# Editing a nanobody against Clostridium glycerol dehydratase

The target is glycerol dehydratase from Clostridium, or possibly one domain of it.

Target sequence: MIKDYNHPSIFVYCSLGINEVDIEEILWGIEEEGIPFILKNKDLNDAKELANLAANDSKLSVGIGVNSKGDVSLTINKLKEEEPLFFINLEEGNTCLRSLGANGARLVKGMPLKNI

Starting nanobody: QGQLVESGGGLVQPGGSLRLSCADAGSGFRNSIMAWYRQAPGKERELVARIVGDGNIYYADFVKGRFTISRDNAKSTLYLQMNSLKPEDTAMYYCARIEFRGGIISEYWGQGTRVTVSA

This is the structural model for those sequences.
Amino acid sequence: MIKDYNHPSIFVYCSLGINEVDIEEILWGIEEEGIPFILKNKDLNDAKELANLAANDSKLSVGIGVNSKGDVSLTINKLKEEEPLFFINLEEGNTCLRSLGANGARLVKGMPLKNI
Amino acid sequence: QGQLVESGGGLVQPGGSLRLSCADAGSGFRNSIMAWYRQAPGKERELVARIVGDGNIYYADFVKGRFTISRDNAKSTLYLQMNSLKPEDTAMYYCARIEFRGGIISEYWGQGTRVTVSA
């Protein structure tokens, strides 16, 4: 069966072993701003590479990558992989994680971004 | 959109300082991604520093704490304070505004200001 992801969404790509509970604050940040997301696991462990791939696959051109070390990268399409817009770690706390997710959505909406 | 106008470049000795300014007449300054790039002769243009929002800042590795990017939203002006300048910092320095809206990326560039660091 071929499933077509035509609904424009922010893509969140995570390393194997990262599950939804680990990143729920990020996801809630996206959702509270009213933008849909697609969550997938990939067999990659570089957060910047994951974010870049996600941004390139997203029709909204926004990608978030999370690796097994808890590194989190947020970028937009056409930025160099090594130069994300935001780079944080899951250990930086729920407010930071929530704001990163919200900023992904705010990029789409063109709204002022939260400080991280 | 408005125009980006850089100023503050010049000739300086190694170890010296310069402050670059970028006046942005565009209406979207507050909500934009602002950046400084540089291009030395024969090299690709490279990111120096990027500021997103009020203080989300990225510096290229070669900066190593020598440069500081800042913005003054009231004046719609982006700054780059450059200290401890080295000959390898010699380049044209460009201000850029990156606007992102609904999945579309628009880039706006200034004409550049020349920085020359020589003994």
């Amino acid at each position: 069966m071929i499933k077509d992801y035509n609904h424009p969404s922010i893509f969140v790509y995570c390393s194997l072993g990262i599950n939804e509970v680990d990143i729920e604050e990020i996801l809630w940040g996206i959702e509270e701003e009213g933008i849909p997301f697609i969550l997938k696991n990939k067999d990659l462990n570089d957060a910047k590479e994951l974010a870049n791939l996600a941004a390139n696959d997203s029709k909204l051109s926004v990608g978030i990558g999370v690796n097994s070390k808890g590194d989190v990268s947020l970028t937009i399409n056409k930025l160099k992989e090594e130069e994300p817009l935001f780079f944080i770690n899951l250990e930086e706390g729920n407010t930071c994680l929530r704001s990163l997710g919200a900023n992904g959505a705010r990029l789409v909406k063109g709204m002022p971004l939260k400080n991280i | 959109q408005g125009q980006l106008v850089e100023s503050g470049g010049g000739l300086v000795q190694p170890g010296g300082s310069l402050r670059l300014s970028c006046a942005d007449a565009g209406s979207g300054f507050r909500n934009s991604i602002m950046a400084w790039y540089r291009q030395a002769p024969g090299k690709e243009r490279e990111l120096v520093a990027r500021i997103v929002g009020d203080g989300n800042i990225y510096y290229a590795d070669f900066v190593k704490g020598r440069f500081t990017i800042s913005r003054d939203n009231a004046k719609s002006t982006l700054y780059l304070q450059m200290n401890s300048l080295k000959p390898e910092d010699t380049a044209m320095y460009y201000c850029a505004r990156i606007e992102f809206r609904g999945g579309i990326i628009s880039e706006y560039w200034g004409q550049g200001t020349r920085v020359t660091v020589s003994a």

The site on the target combines strand residues Val62, Ile76, Leu85 and Phe86, helical Leu107 and Val108, and loops around Ser61, Lys78, Glu83 and Pro112. Numbering runs sequentially along each chain, not by an antibody scheme. All structures and outcomes here are computed, so experiments might show something different.

## Round 1: G55I

Gly55, in the binder's CDR2, only grazes target Asn115. When G55I enters the starting design, predicted binding holds steady. Isoleucine rests against Asn115, apparently to little benefit, and the edit is not kept.

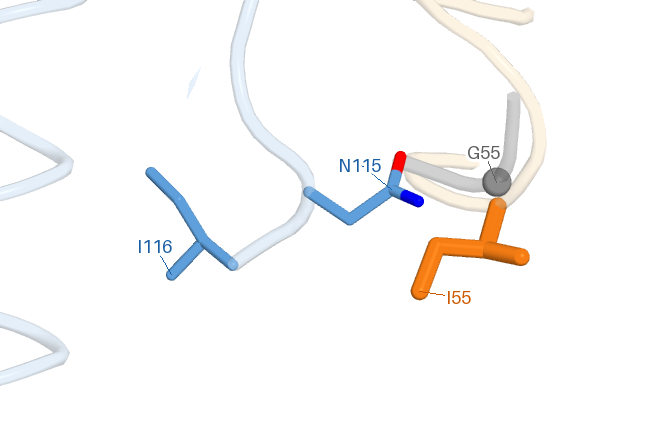
G55I beside target Asn115 and Ile116, with the old residue gray, the new one orange and target residues blue. In every panel, a dashed line is a polar contact in that particular model; some don't hold up in repeat predictions, and the text doesn't count them.

## Round 2: N56V and I105V

CDR2's Asn56 touches target Phe86 and hydrogen-bonds to the Ile116 backbone; CDR3's Ile105 lies against target Ile76, Asn77 and Lys78. With both edits, the binder likely ranks below the start. Val56 makes no stable contact and Val105 misses Asn77, so either loss could be responsible.

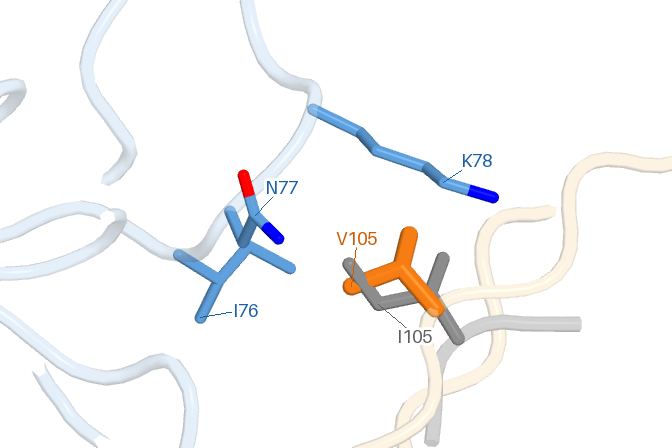
I105V beside target Ile76, Asn77 and Lys78.

## Round 3: F100Y

CDR3's Phe100 sits among target Ser61, Val62, Ile76 and Leu107. The prediction classes F100Y as affinity-reducing. No reliable pose emerges, so contacts cannot explain this, though a hydroxyl may be costly to bury in such nonpolar surroundings.

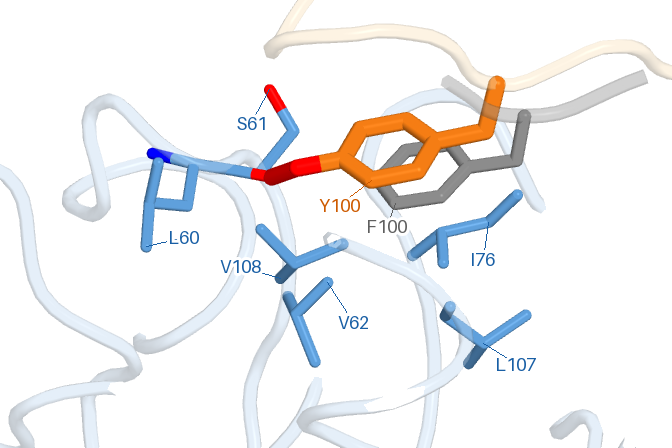
F100Y among target Ser61, Val62, Ile76 and Leu107.

## Round 4: D54R, F100M and I105Y

CDR2's Asp54 brushes target Asn115, while binder Phe100 and Ile105 share target Ile76. When these edits enter the starting design, predicted binding declines. Arg54 stays peripheral, Met100 keeps phenylalanine's partners, and Tyr105 loses Ile76. Poorer hydrophobic packing is plausible, but no edit is isolated.

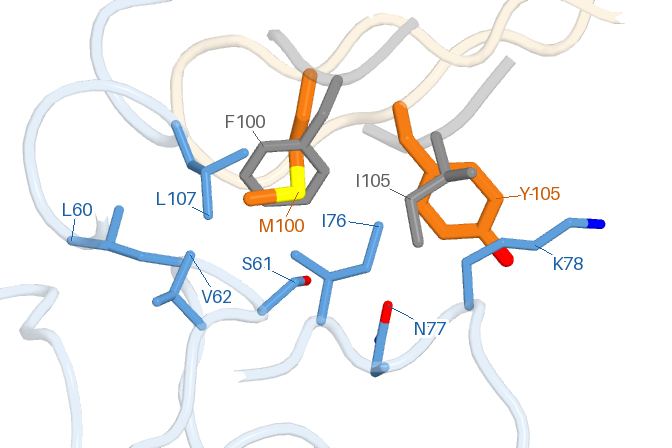
F100M and I105Y near target Val62, Ile76, Lys78 and Leu107.

## Round 5: R101I and I105R

In CDR3, Arg101 skims target Leu107 and Val108, and Ile105 covers target Ile76 through Lys78. With this pair, the binder likely ranks far below the start. Its placement is uncertain, although an arginine beside target Lys78 could suffer charge repulsion.

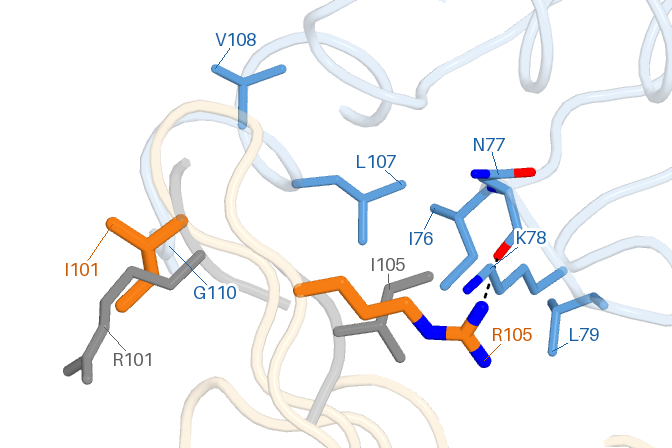
R101I and I105R near target Ile76, Lys78, Leu107 and Val108.

## Round 6: I33Y, R50E and F100L

CDR1's Ile33 touches target Leu85, CDR2's Arg50 hydrogen-bonds to the target backbone at Glu83 and Pro84, and Phe100 occupies the patch around target Val62. The triple mutant is computed to be strongly affinity-reducing. There is no dependable pose; one suspect is Glu50, which cannot donate arginine's hydrogen bonds.

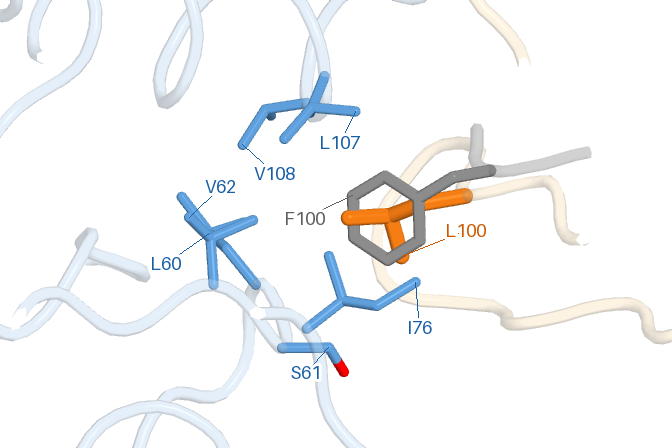
F100L among target Val62, Ile76 and Leu107.

## Round 7: I98Y and G103M

In CDR3, Ile98 has no lasting target contact, and the Gly103 backbone hydrogen-bonds to target Ser61. When both edits are introduced, predicted binding improves, making this the best design so far. Tyr98 reaches target Ile76, Lys78 and Leu79, and Met103 meets target Pro8 and Leu60. Either side chain may help by burying more surface. Elsewhere some packing is lost, while binder Asn31 and Arg45 gain hydrogen bonds to target Gly110 and Lys80, respectively.

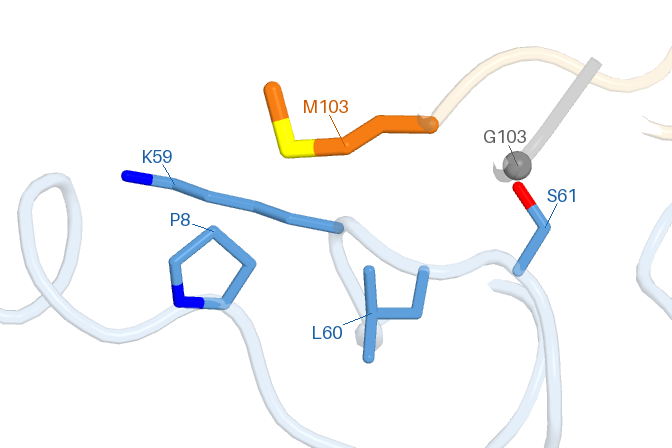
G103M beside target Pro8, Lys59, Leu60 and Ser61.

## Round 8: V52P, Y98I and M103G

CDR2's Val52 now touches target Leu113, and binder Tyr98 and Met103 hold the contacts just described. With these edits, the binder likely ranks far below the best design so far. Pro52 meets target Phe86, while the reversions surrender the added CDR3 packing. That probably matters, though proline may carry its own cost.

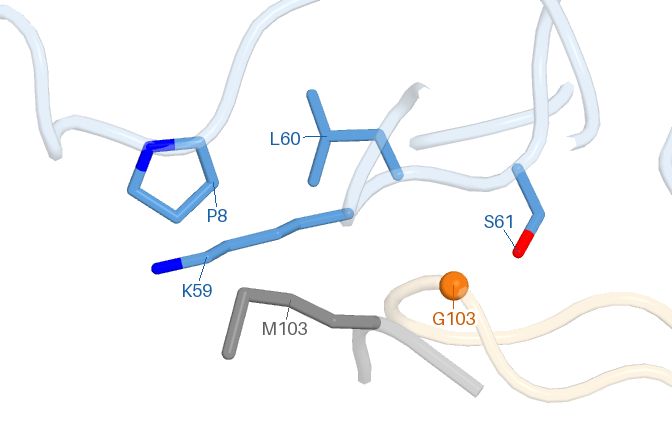
M103G beside target Pro8, Leu60 and Ser61.

## Round 9: I33T

Binder Ile33 lies against target Leu85 and Leu107. The prediction classes I33T as strongly affinity-reducing. Threonine scarcely reaches either leucine, suggesting that it is too small and polar for this spot.

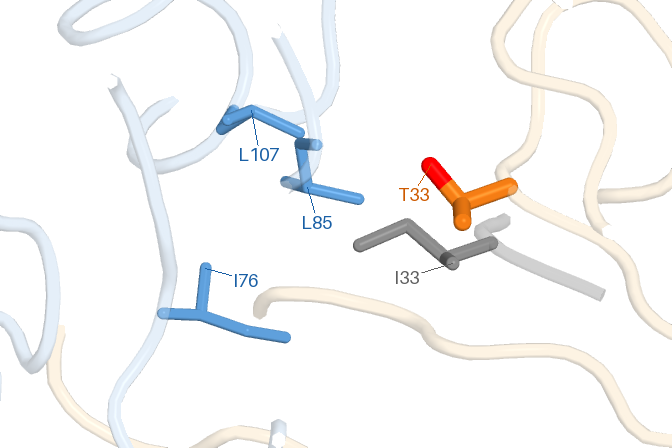
I33T near target Ile76, Leu85 and Leu107.

## Round 10: R50M

Binder Arg50 leans on target Leu79 and Leu85 while bonding to the backbone of Glu83 and Pro84. When R50M is introduced, predicted binding falls sharply. The pose is unresolved, but methionine's inability to donate those hydrogen bonds is a likely cause.

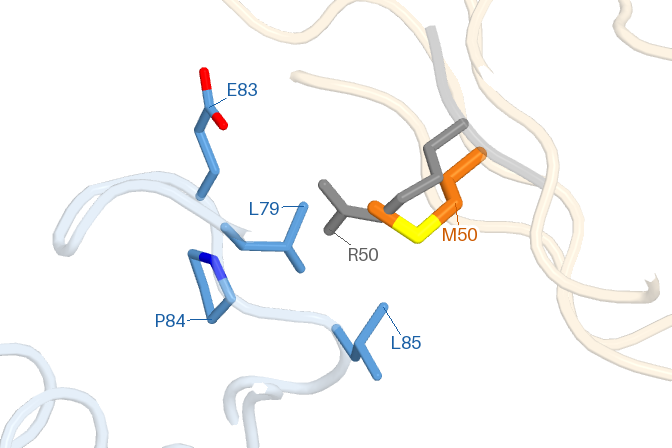
R50M near target Leu79, Glu83, Pro84 and Leu85.

## Round 11: R50L

The same arginine, with its packing and its bonds to the target backbone, now becomes leucine. With R50L, the binder likely ranks far below the best design so far. Leu50 still contacts target Leu79 and Leu85, which points to arginine's polar head as the missing ingredient.

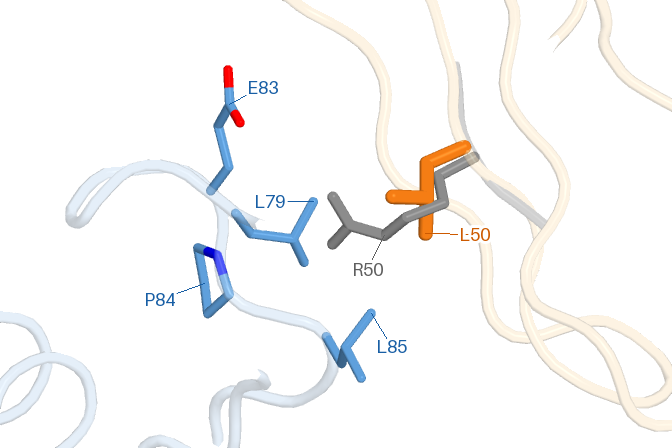
R50L near target Leu79, Glu83, Pro84 and Leu85.

## Round 12: I105W

Binder Ile105 currently contacts target Ser61, Ile76 and Lys78. I105W is computed to be affinity-enhancing and is carried forward. Tryptophan keeps those partners, adds target Val62 and Leu107, and hydrogen-bonds to the Leu60 backbone. It takes over the hydrophobic patch from binder Phe100, probably because an indole can both cover it and donate a hydrogen bond at its edge.

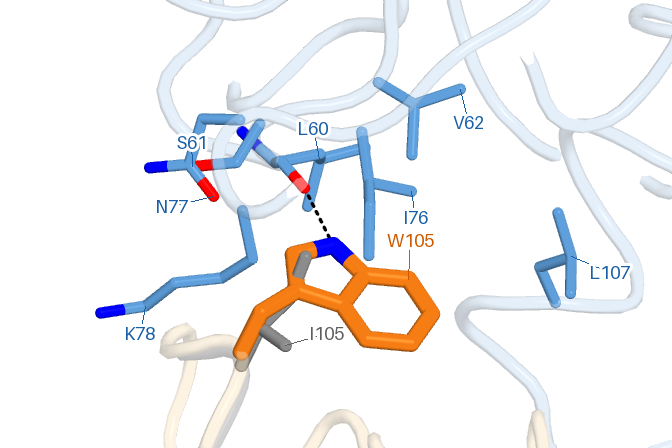
I105W among target Leu60, Val62, Ile76, Lys78 and Leu107.

## Round 13: G53N and W105N

CDR2's Gly53 grazes target Leu113, while binder Trp105 fills the hydrophobic patch. When both become asparagine, predicted binding drops steeply. The pose shifts, with Asn53 hydrogen-bonding to target Leu113 and Asn115, and Asn105 to target Lys78. These polar contacts apparently cannot replace the buried indole.

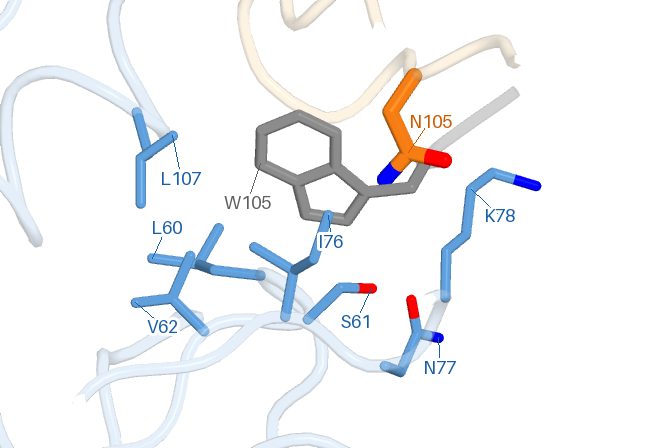
W105N near target Val62, Ile76, Lys78 and Leu107.

## Round 14: G55I, F100W and W105M

Binder Gly55 brushes target Asn115, Phe100 touches target Leu60 and Val108, and Trp105 holds the patch. With these edits, the binder likely ranks above the best design so far, and all three are kept. Trp100 now bonds to the target's Leu60 backbone and covers Val62, Ile76, Leu107 and Val108. Met105 lies along target Ser61, Asn77 and Lys78, and Ile55 meets target Asn115. Since G55I was neutral earlier, the CDR3 pair is the likelier source of the gain.

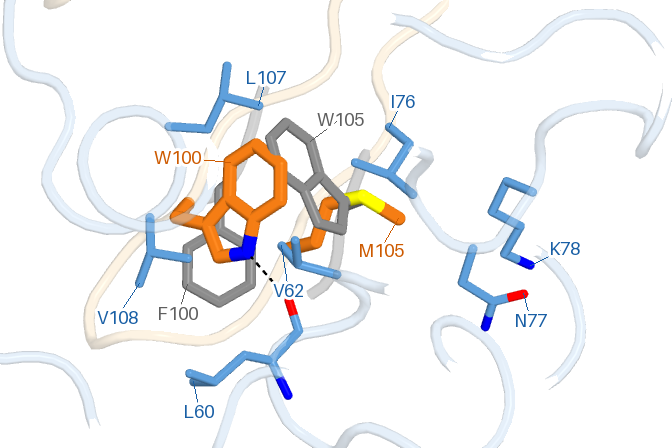
F100W and W105M among target Leu60, Val62, Ile76, Lys78 and Leu107.

## Round 15: N31T, D54E and M105W

CDR1's Asn31 bonds to the target's Gly110 backbone and lies along Gly110 through Pro112. Binder Asp54 has no stable partner, and Met105 touches target Ser61, Asn77 and Lys78. The prediction classes this mutant as strongly affinity-reducing. In a shifted pose, Thr31 nearly disengages, Glu54 bonds to target Asn115, and Trp105 meets target Ile76, Lys78 and Leu79. Binder Ile33 and Arg50 lose packing, perhaps because a second tryptophan crowds the interface.

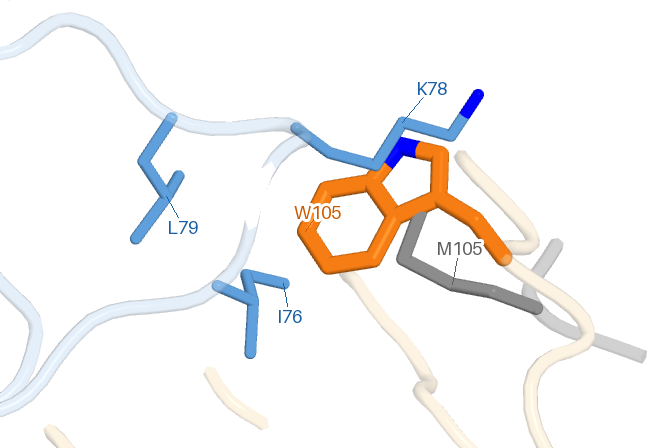
M105W near target Ile76, Lys78 and Leu79, with the old binder laid onto the new pose.

## Round 16: N31T, M103G and M105W

Binder Asn31, Met103 and Met105 contact the target loops at Gly110, Leu60 and Lys78, respectively. When these edits are introduced, predicted binding declines sharply. Thr31 retains only Gly110, Gly103 just brushes target Lys59, and Trp105 reaches target Ile76, Lys78 and Leu107. Binder Trp100 loses its bond to Leu60, suggesting that the indoles compete.

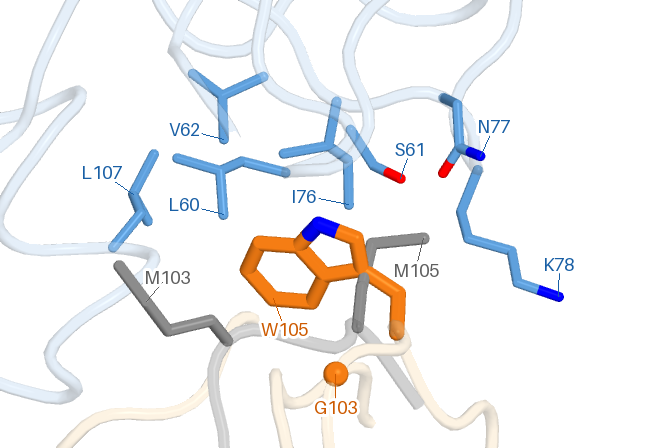
M103G and M105W near target Leu60, Ile76, Lys78 and Leu107.

## Round 17: N31T and W100Y

Binder Asn31 and Trp100 bond to the target backbone at Gly110 and Leu60, respectively. With both replaced, the binder likely ranks far below the best design so far. Both bonds survive, but Tyr100 misses target Ile76, and binder Met105 loses target Ser61 and Asn77. The smaller ring may underfill the patch, although N31T could also contribute.

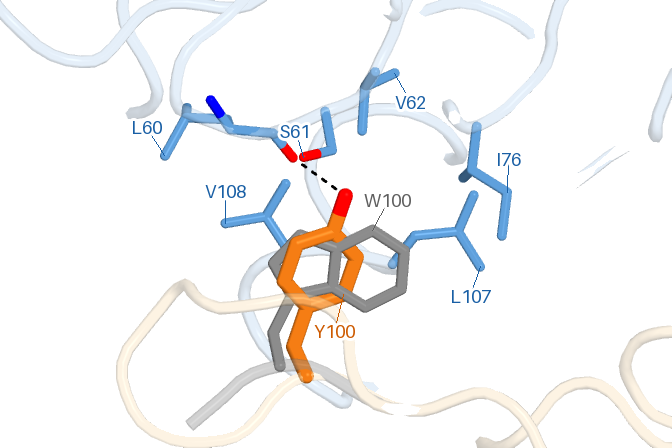
W100Y among target Leu60, Val62, Ile76 and Leu107.

## Round 18: M105W

Binder Met105, against target Ser61, Asn77 and Lys78, is now edited alone. M105W is computed to be strongly affinity-reducing. Trp105 meets target Ile76, Lys78 and Leu79, the pose moves, and binder Asn31 lets go of target Gly110 and Met111. Tryptophan helped here alongside Phe100, so the trouble is probably its bulk beside Trp100. This edit could by itself account for rounds 15 and 16.

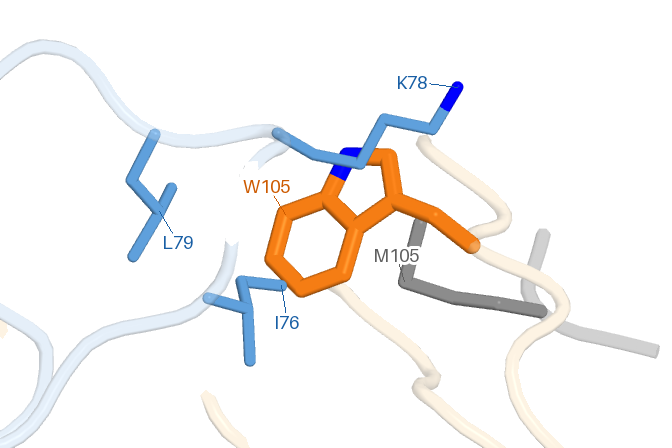
M105W beside target Ile76, Lys78 and Leu79, with the old binder superposed on the new pose.

## Round 19: W100F

Binder Trp100 bonds to target Leu60 and covers Val62, Ile76, Leu107 and Val108. When W100F is introduced, predicted binding falls steeply. Phenylalanine touches Leu60 without the hydrogen bond and, like tyrosine, misses Ile76. Since tyrosine kept the bond in a design that also fared poorly, incomplete packing seems the common problem.

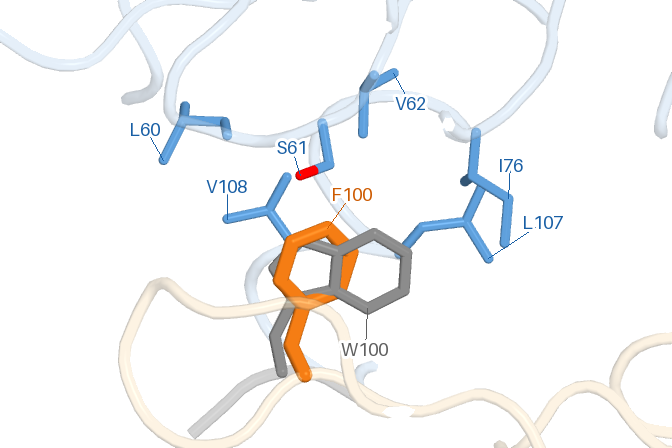
W100F among target Leu60, Val62, Ile76 and Leu107.

## The final design: G55I, I98Y, F100W, G103M and I105M

The overall best comes from round 14. It is predicted to bind far better than the start, with a confidently modelled interface.

Final nanobody: QGQLVESGGGLVQPGGSLRLSCADAGSGFRNSIMAWYRQAPGKERELVARIVGDINIYYADFVKGRFTISRDNAKSTLYLQMNSLKPEDTAMYYCARYEWRGMIMSEYWGQGTRVTVSA

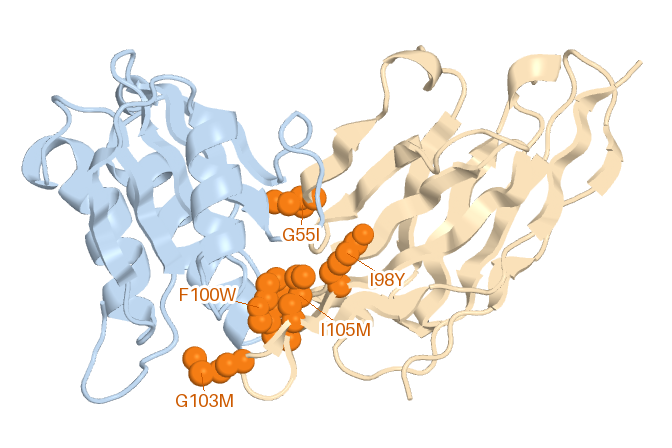
The final complex, with the target pale blue, the binder pale orange and side chains that differ from the start as orange spheres.

## What this target wants

The predictions favor a single CDR3 tryptophan that covers target Val62, Ile76 and Leu107 and hydrogen-bonds to the Leu60 backbone. Binder position 100 or 105 can supply it, and the best arrangement seen pairs Trp100 with flexible Met105. Tryptophan at both positions is disfavored, as is a smaller ring at 100 alongside Met105.

Around that center, they favor hydrophobic Ile33 against target Leu85 and Leu107, and Arg50 as a hydrogen-bond donor to the target backbone at Glu83 and Pro84. Aromatic Tyr98 and nonpolar Met103 extend the binder's packing, though their contributions are never separated. Binder Asn31 and Asn56 contact the rim but are never edited alone, and Ile55 seems optional.

The predictions argue against a small polar residue at binder position 33, a purely nonpolar one at 50, and giving up packing on the central patch in exchange for peripheral hydrogen bonds.